Antibody recognition of a fish cystatin domain

A loop asparagine, touched by both chains of the starting antibody, marks this site on the cystatin domain-containing protein of Sinocyclocheilus grahami. Every structure here is a model, and every verdict on binding is a prediction drawn from it, not a measurement.

Target: MSMPGGWSPVKPVTLEVIKICLEMRKQIEDNVENGSDSKVYIPLVYSSQIVNGTNYVVKVFLGGRDDGVCVHAKVHQALACSGGKLTLSGFQFPKTFGEPLNPF

Starting Fv: VH: EVQLVESGGGLVQPGGSLRLSCVASGFTFRISGMNWVRQAPGKGLEWLSYISFFESKTYYADSVKGRFTISRDNAKNSMYLQMNSLRAEDTAVYYCVRTRGGTFSPGTPEGTHSWGQGTLVTVSS VL: DIVMTQSPLSLPVTPGEPASISCRSSQSLLKNGSNYLDWYLQKPGQSPQLLIYLASNRASGVPDRFSGSGSGTDFTLKISRVEAEDVGVYYCMQSRGFLTFGQGTRLEIK

This is the structural model for those sequences.
């Protein structure tokens, strides 16, 4: 159970979180290093934190050779009364598939 | 700790060939972009080539395109530079360089590029 | 390609005095609030060593007399009090695209 200011346990993405990741796809992929042209973009797990709005940290699988590569992205969603705008507020790359998602 | 160790430098005649190696440790090599950079004696630094972690796509500076080939073997944590049709102006110290990971967030330390120690290639008659 | 231009190319200094090196890029290096510009020092007979990353962050072990500033296309490295050990060639490098380097600034004690 999340508390205000606390991060939820890491859990599989919901449809709402998938939608957020899809809306942010360009911004997230623009932070992957030069020469990437993978078409794979699969949100896997997330954690959320209720602040003034909601922070999400999400592990997204990007494909690639061998076991592939992931990114851990942080997205802030503003309060609904402020329009619910999404902002990429943090990014960690590269990440391995199995490496744990830790809020940041 | 991140370590990059170049090898394979030496003396070679013009028109000859040489293969450089870079062995990596201390990070997940297969998901890292890798570069070759050189420095001729008394000169500045020159980027030569990049190989991506996605499908091992390769890119080259015009000065070496068609003569040099970058490759990687993820099972051996190794990157290579095959240098053909060498010229005197290719005399330089050659460095392998790991591209920094992308990290930005308040309070999160950002990564840096990692450099090897370099290996000297001398092209002379 | 992003062209990096350094000035001056030669910088004689008296020990204890400040020094300043400029680096200009042909394109903005700003991405997601970070400037993809690093400074390196190559001491005589050594490989390049990182001084400043992402325009303004000192690398581990770098004395606080070194500082970096600037954004977009114009960047500056400052040494508040030059010491004898600071002799060498300073390079700026951008990593917004494929790596490119300034020509180098040779700092010497006069």
């Amino acid at each position: 159970m999340s508390m205000p200011g606390g991060w939820s346990p890491v859990k599989p993405v919901t449809l709402e979180v998938i939608k957020i990741c899809l809306e942010m796809r360009k911004q997230i992929e623009d932070n992957v290093e030069n020469g990437s042209d993978s078409k794979v973009y699969i949100p896997l797990v997330y954690s959320s934190q209720i602040v003034n709005g909601t922070n999400y940290v999400v592990k997204v699988f990007l494909g690639g050779r061998d076991d592939g590569v992931c990114v851990h992205a942080k997205v802030h969603q503003a309060l609904a009364c402020s329009g619910g705008k999404l902002t990429l507020s943090g990014f960690q790359f590269p990440k391995t598939f199995g490496e744990p998602l830790n809020p940041f | 700790e991140v370590q990059l160790v170049e090898s394979g430098g030496g003396l070679v005649q013009p028109g000859g060939s040489l293969r450089l190696s870079c062995v990596a440790s201390g990070f997940t090599f297969r998901i890292s972009g890798m570069n070759w950079v050189r420095q001729a004696p008394g000169k500045g630094l020159e980027w030569l080539s990049y190989i991506s972690f996605f499908e091992s796509k390769t890119y080259y500076a015009d000065s070496v395109k068609g003569r040099f080939t970058i490759s990687r073997d993820n099972a051996k944590n190794s990157m290579y530079l095959q240098m053909n049709s060498l010229r005197a102006e290719d005399t330089a110290v050659y460095y392998c360089v790991r591209t920094r990971g992308g990290t930005f967030s308040p309070g999160t330390p950002e990564g840096t590029h990692s450099w090897g120690q370099g290996t000297l290639v001398t092209v002379s008659s | 390609d992003i062209v990096m231009t350094q000035s001056p190319l030669s910088l004689p200094v008296t020990p204890g005095e400040p020094a300043s090196i400029s680096c200009r890029s042909s394109q903005s290096l700003l991405k997601n609030g970070s400037n993809y510009l690093d400074w390196y020092l190559q001491k005589p007979g050594q490989s390049p060593q990182l001084l400043i990353y992402l325009a303004s962050n000192r690398a581990s072990g770098v004395p606080d007399r070194f500082s970096g500033s600037g954004s977009g296309t114009d960047f500056t490295l400052k040494i508040s009090r030059v010491e004898a050990e600071d002799v060498g060639v300073y390079y700026c490098m951008q990593s917004r695209g494929f790596l490119t380097f300034g020509q180098g600034t040779r700092l010497e004690i006069k």

Heavy- and light-chain residues carry H: and L: and are numbered sequentially along each chain; target residues have no prefix. Each variant is made from the parent, the best design so far, and its swaps carry forward only if it replaces that parent.

Versus the parent, H:F54Y + H:G102L + L:F98W is predicted to bind about equally well. The CDR-H2 tyrosine keeps the ring's place against S36, L62 and V69, adding hydrogen bonds to S38 and the L62 backbone, which may only repay the cost of displacing water. H:L102 preserves a backbone bond to F93, and L:W98 still covers N34.

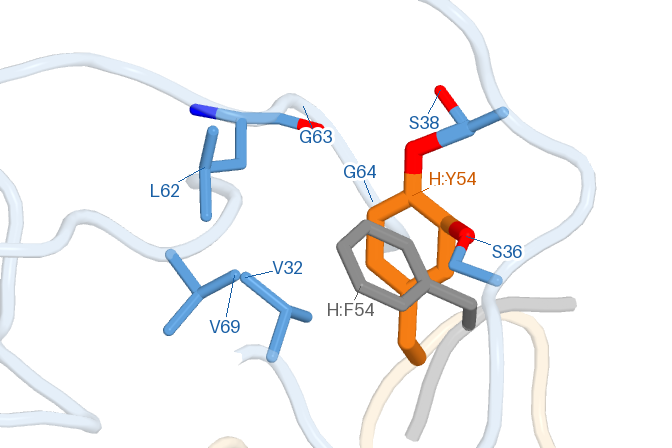
H:F54Y near S36, S38, L62 and V69, with the old side chain gray, the new orange and target residues blue. Each close-up shows one of several predicted models, with close polar atoms joined by dashes; the discussion ignores those that don't recur across predictions.

With H:T103S + H:S105M in CDR-H3, modelled binding stays about the same. H:S103 gains a hydrogen bond to the F91 backbone, while the longer methionine finds only the partner serine already had, the target's F104.

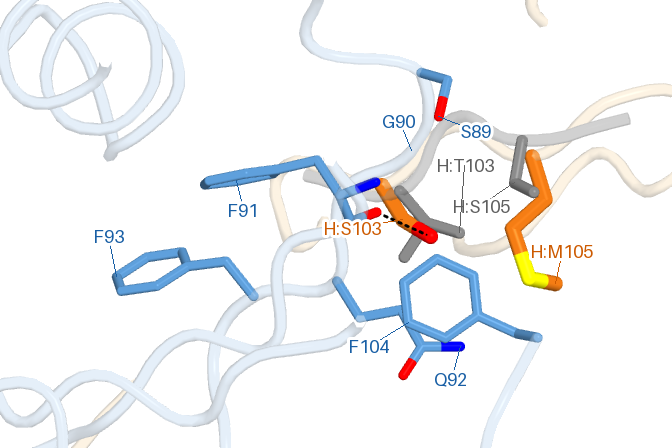
H:T103S + H:S105M beside the target's F91, Q92 and F104.

Once H:S52L + H:Y59F is in CDR-H2, expected affinity is lower. In the parent, H:S52 grazes N34 and G35, and H:Y59 rests on G35. Leucine may crowd this loop, but the variant cannot be placed reliably, so the cause is uncertain.

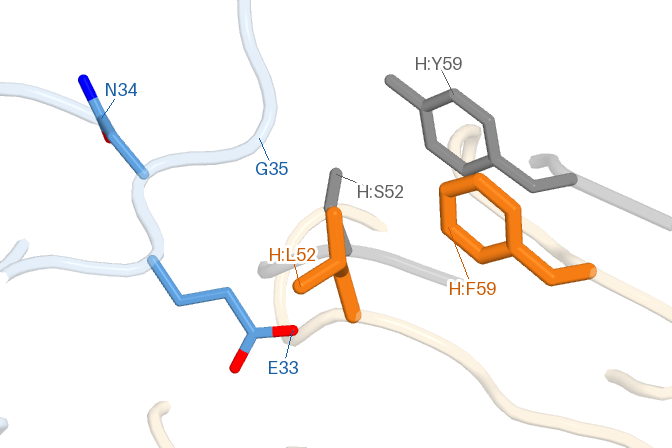
H:S52L + H:Y59F near E33, N34 and G35.

Under H:T99P + L:G97R, predicted binding is better, making this the parent. The CDR-H3 proline lies against E33, which threonine hardly reached. In CDR-L3, the backbone bond to N34 passes from L:G97 to L:F98, while H:R30 of CDR-H1 trades its G68 bond for a salt bridge with D67. Either swap could be responsible.

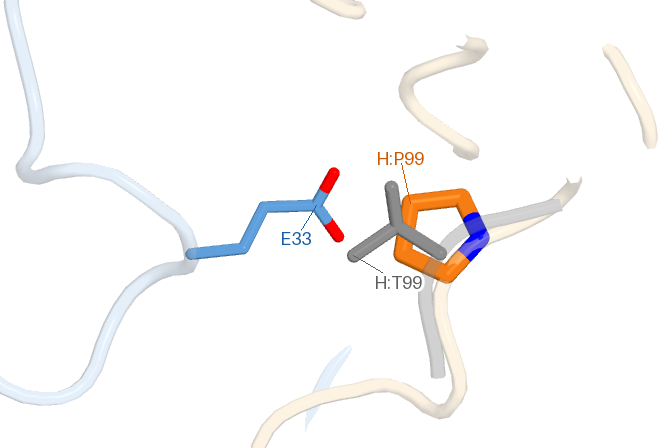
H:T99P beside E33.

Versus the parent, H:Y50E + H:F104N is predicted to bind worse. H:Y50 hydrogen-bonds to E33; glutamate bonds to N34 instead and puts a negative charge beside E33, probably repelling it. Asparagine in CDR-H3 loses the ring's contacts with L88, S89 and F91, along with the backbone bond to F91.

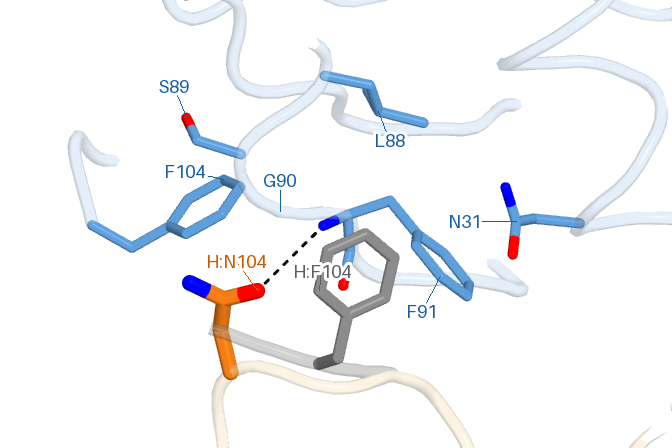
H:F104N beside L88, S89, G90 and F91.

With H:F53Y + L:K31P in place, the antibody is modelled to bind better and becomes the parent. The CDR-L1 proline leans on D30, whose backbone the lysine had bonded. The CDR-H2 tyrosine keeps V69 and F93 but leaves V32 and E33, and the H:G33 backbone bonds to E33. These exchanges do not clearly explain the gain.

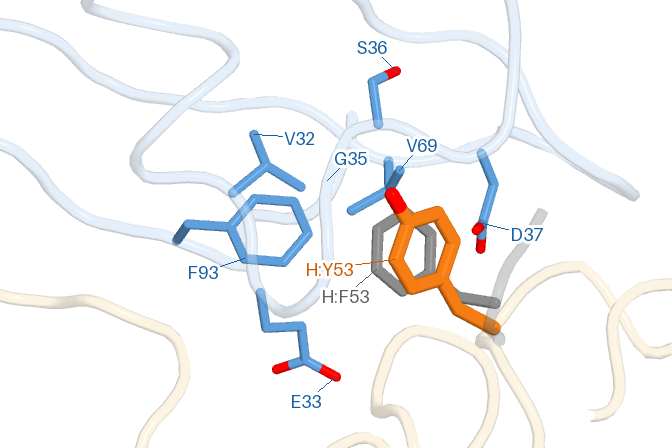
H:F53Y among V32, E33, V69 and F93.

Once H:Y53L + H:G101W is in the sequence, computed affinity is higher, and both swaps stay. Leucine retains V69 but gives up F93. In CDR-H3, tryptophan covers P94, which glycine only brushed. Aromatic faces suit proline rings, a plausible source of the gain, though H:F54 also regains L62.

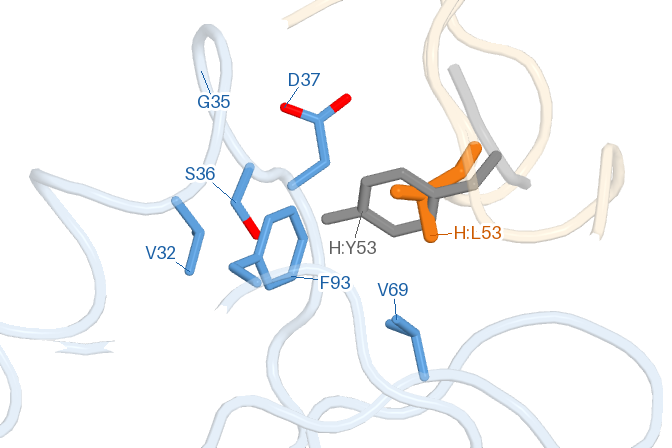
H:Y53L near V32, V69 and F93.

Under H:G33R + L:F98S, predicted binding is worse. The CDR-H1 arginine reaches E33 without forming a salt bridge, and H:Y50 stops packing there. Serine loses both the ring's contact with N34 and the backbone bond to it, which probably loosens the hold on this loop.

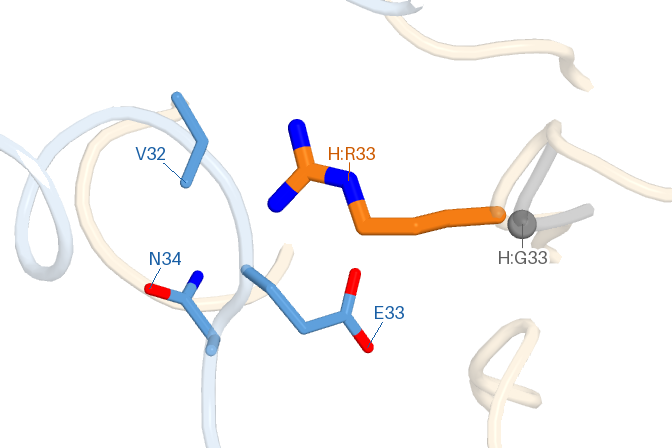
H:G33R beside V32, E33 and N34.

Versus the parent, H:F104I + H:S105F is predicted to bind better and takes its place. Isoleucine keeps the packing and backbone bond at F91. Where serine merely skimmed the strand, H:F105 spreads over N31 and L88 through F91 and adds its own backbone bond to F91. CDR-H3 seems to benefit from pairing with the strand while burying its surface.

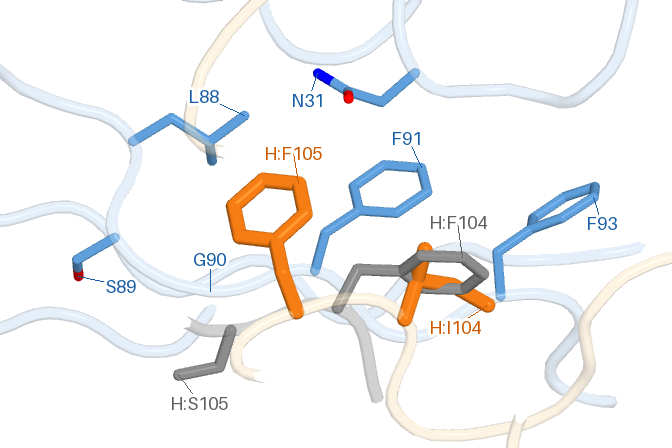
H:F104I + H:S105F near N31 and L88 through F91.

With H:F54T + H:P106K in place, modelled binding is far worse. Threonine abandons the ring's broad seat on S36, S38, L62 through G64 and V69, managing only a backbone bond to D37 and contact with R65. That loss is the likelier cause, since H:106 hardly meets the target either way, although removing proline could loosen CDR-H3.

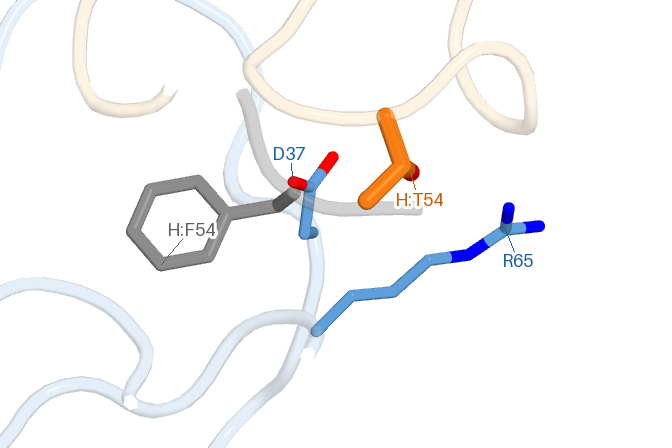
H:F54T near D37 and R65, with the old binder laid onto the new pose.

Once H:W101Y + H:F105S is in the sequence, expected affinity is lower. Tyrosine still covers P94, but serine forfeits the strand packing and its backbone bond to F91, which points to the missing H:105 ring.

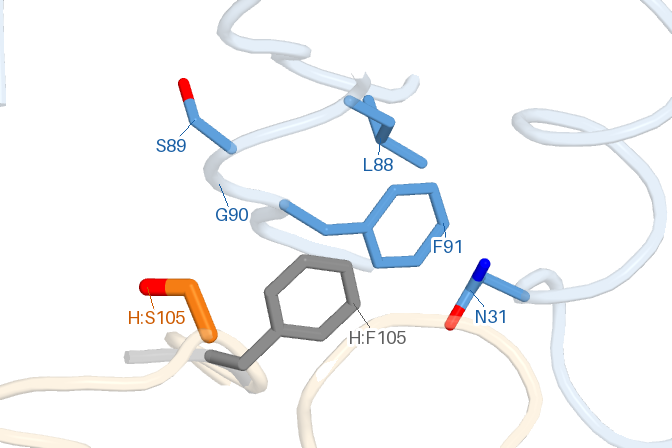
H:F105S near N31 and L88 through F91.

Under H:F105D + L:R97G, predicted binding is worse. Aspartate, like serine, scarcely reaches the strand, and its charge would be costly to bury there. L:G97 bonds to N34 through its backbone as L:F98 loses its own such bond, so the light chain may also contribute.

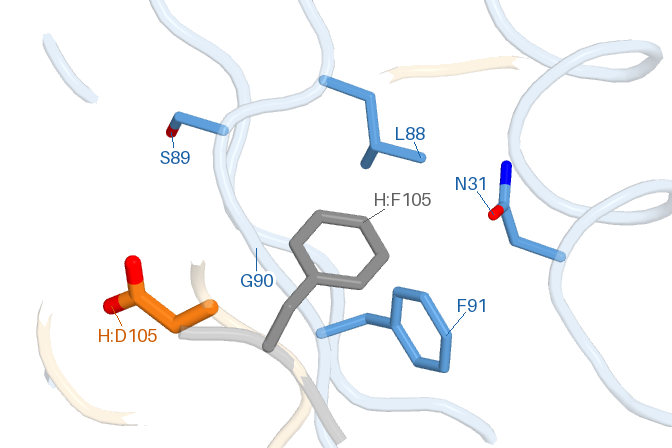
H:F105D near N31 and L88 through F91.

Versus the parent, H:L53E + H:E55L + L:R96K is predicted to bind better, and all three swaps are kept. H:E55 was nearly out of contact; leucine nestles against D37, S38 and G64, with backbone bonds to D37 and R65. Removing a charge near acidic D37 may let CDR-H2 settle closer. H:E53 keeps V69 but loses F93, and L:K96 gains a backbone bond to N34, so credit cannot be divided.

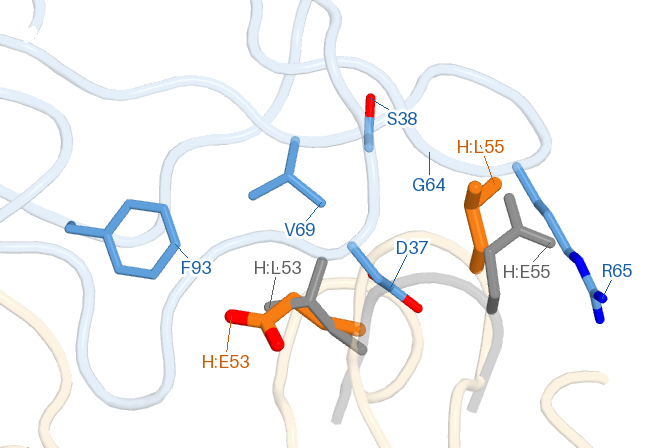
H:L53E + H:E55L among D37, S38, G64, R65 and V69.

With H:F54L + L:P31S in place, the antibody is modelled to bind worse. Leucine touches D37, G64 and V69 but loses V32, S36, S38, L62, F93 and the backbone bond to R65, suggesting that hydrophobicity cannot replace a broad ring. Serine exchanges proline's packing on D30 and N31 for a hydrogen bond to N31.

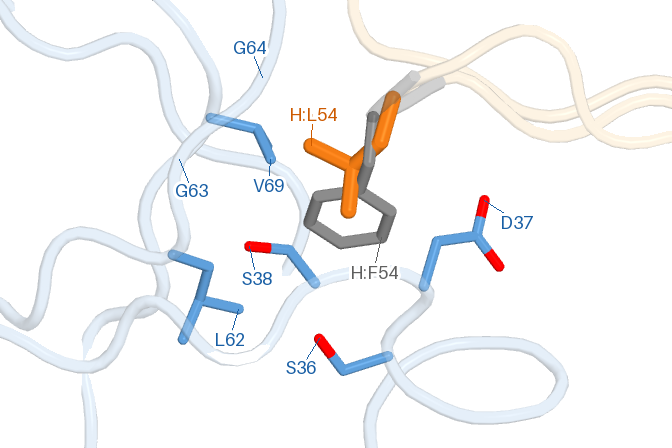
H:F54L among S36, D37, L62, G64 and V69.

Once L:N32T + L:R97H is in the sequence, computed affinity is essentially unchanged. The CDR-L1 threonine keeps L88 but drops hydrogen bonds to Q27 and N31, and histidine drops the bond to the N34 backbone. Water may satisfy these groups about as well.

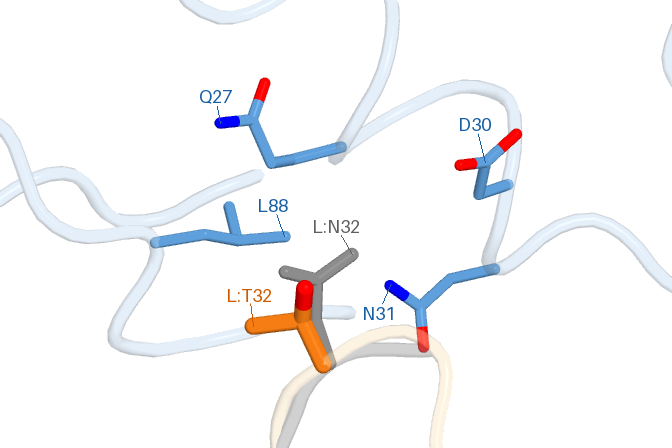
L:N32T near Q27, N31 and L88.

Under H:L55R + H:I104F + H:F105S, predicted binding is far worse. Arginine finds no lasting partner where leucine held D37, S38 and G64, and serine again releases the strand. H:F104 only matches isoleucine's contacts with F91. Weakening CDR-H2 and CDR-H3 together may explain the size of the drop.

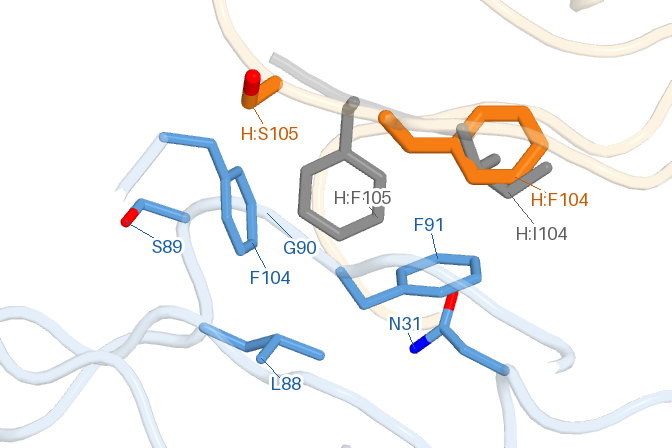
H:I104F + H:F105S beside the target's L88 through F91 and F104.

The best design overall is the parent established by H:L53E + H:E55L + L:R96K, predicted to bind far better than the start. In all, it carries H:F53E + H:E55L + H:T99P + H:G101W + H:F104I + H:S105F + L:K31P + L:R96K + L:G97R.

Final Fv: VH: EVQLVESGGGLVQPGGSLRLSCVASGFTFRISGMNWVRQAPGKGLEWLSYISEFLSKTYYADSVKGRFTISRDNAKNSMYLQMNSLRAEDTAVYYCVRPRWGTIFPGTPEGTHSWGQGTLVTVSS VL: DIVMTQSPLSLPVTPGEPASISCRSSQSLLPNGSNYLDWYLQKPGQSPQLLIYLASNRASGVPDRFSGSGSGTDFTLKISRVEAEDVGVYYCMQSKRFLTFGQGTRLEIK

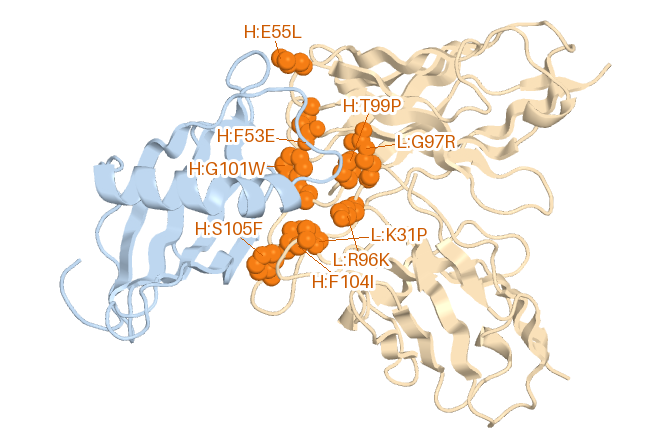
The final complex, with the target pale blue, the binder pale orange and side chains that differ from the start as orange spheres.

Because no swap is tested alone, each positional preference is an inference. The predictions favor two aromatic anchors: phenylalanine or tyrosine at H:54, against S36, L62 and V69, and phenylalanine at H:105, along L88 through F91. Around them, they favor leucine at H:55, a hydrophobic residue at H:104 with its backbone paired to F91, and tryptophan at H:101 over P94. Tyrosine at H:50 and an aromatic at L:98 hold the N34 loop, while H:53 tolerates varied chemistry. They disfavor small or non-aromatic replacements for the anchors, an acid at H:50 beside E33, and possibly added bulk at H:33 or H:52. Overall, they reward broad packing supported by backbone hydrogen bonds more than extra side-chain hydrogen bonds.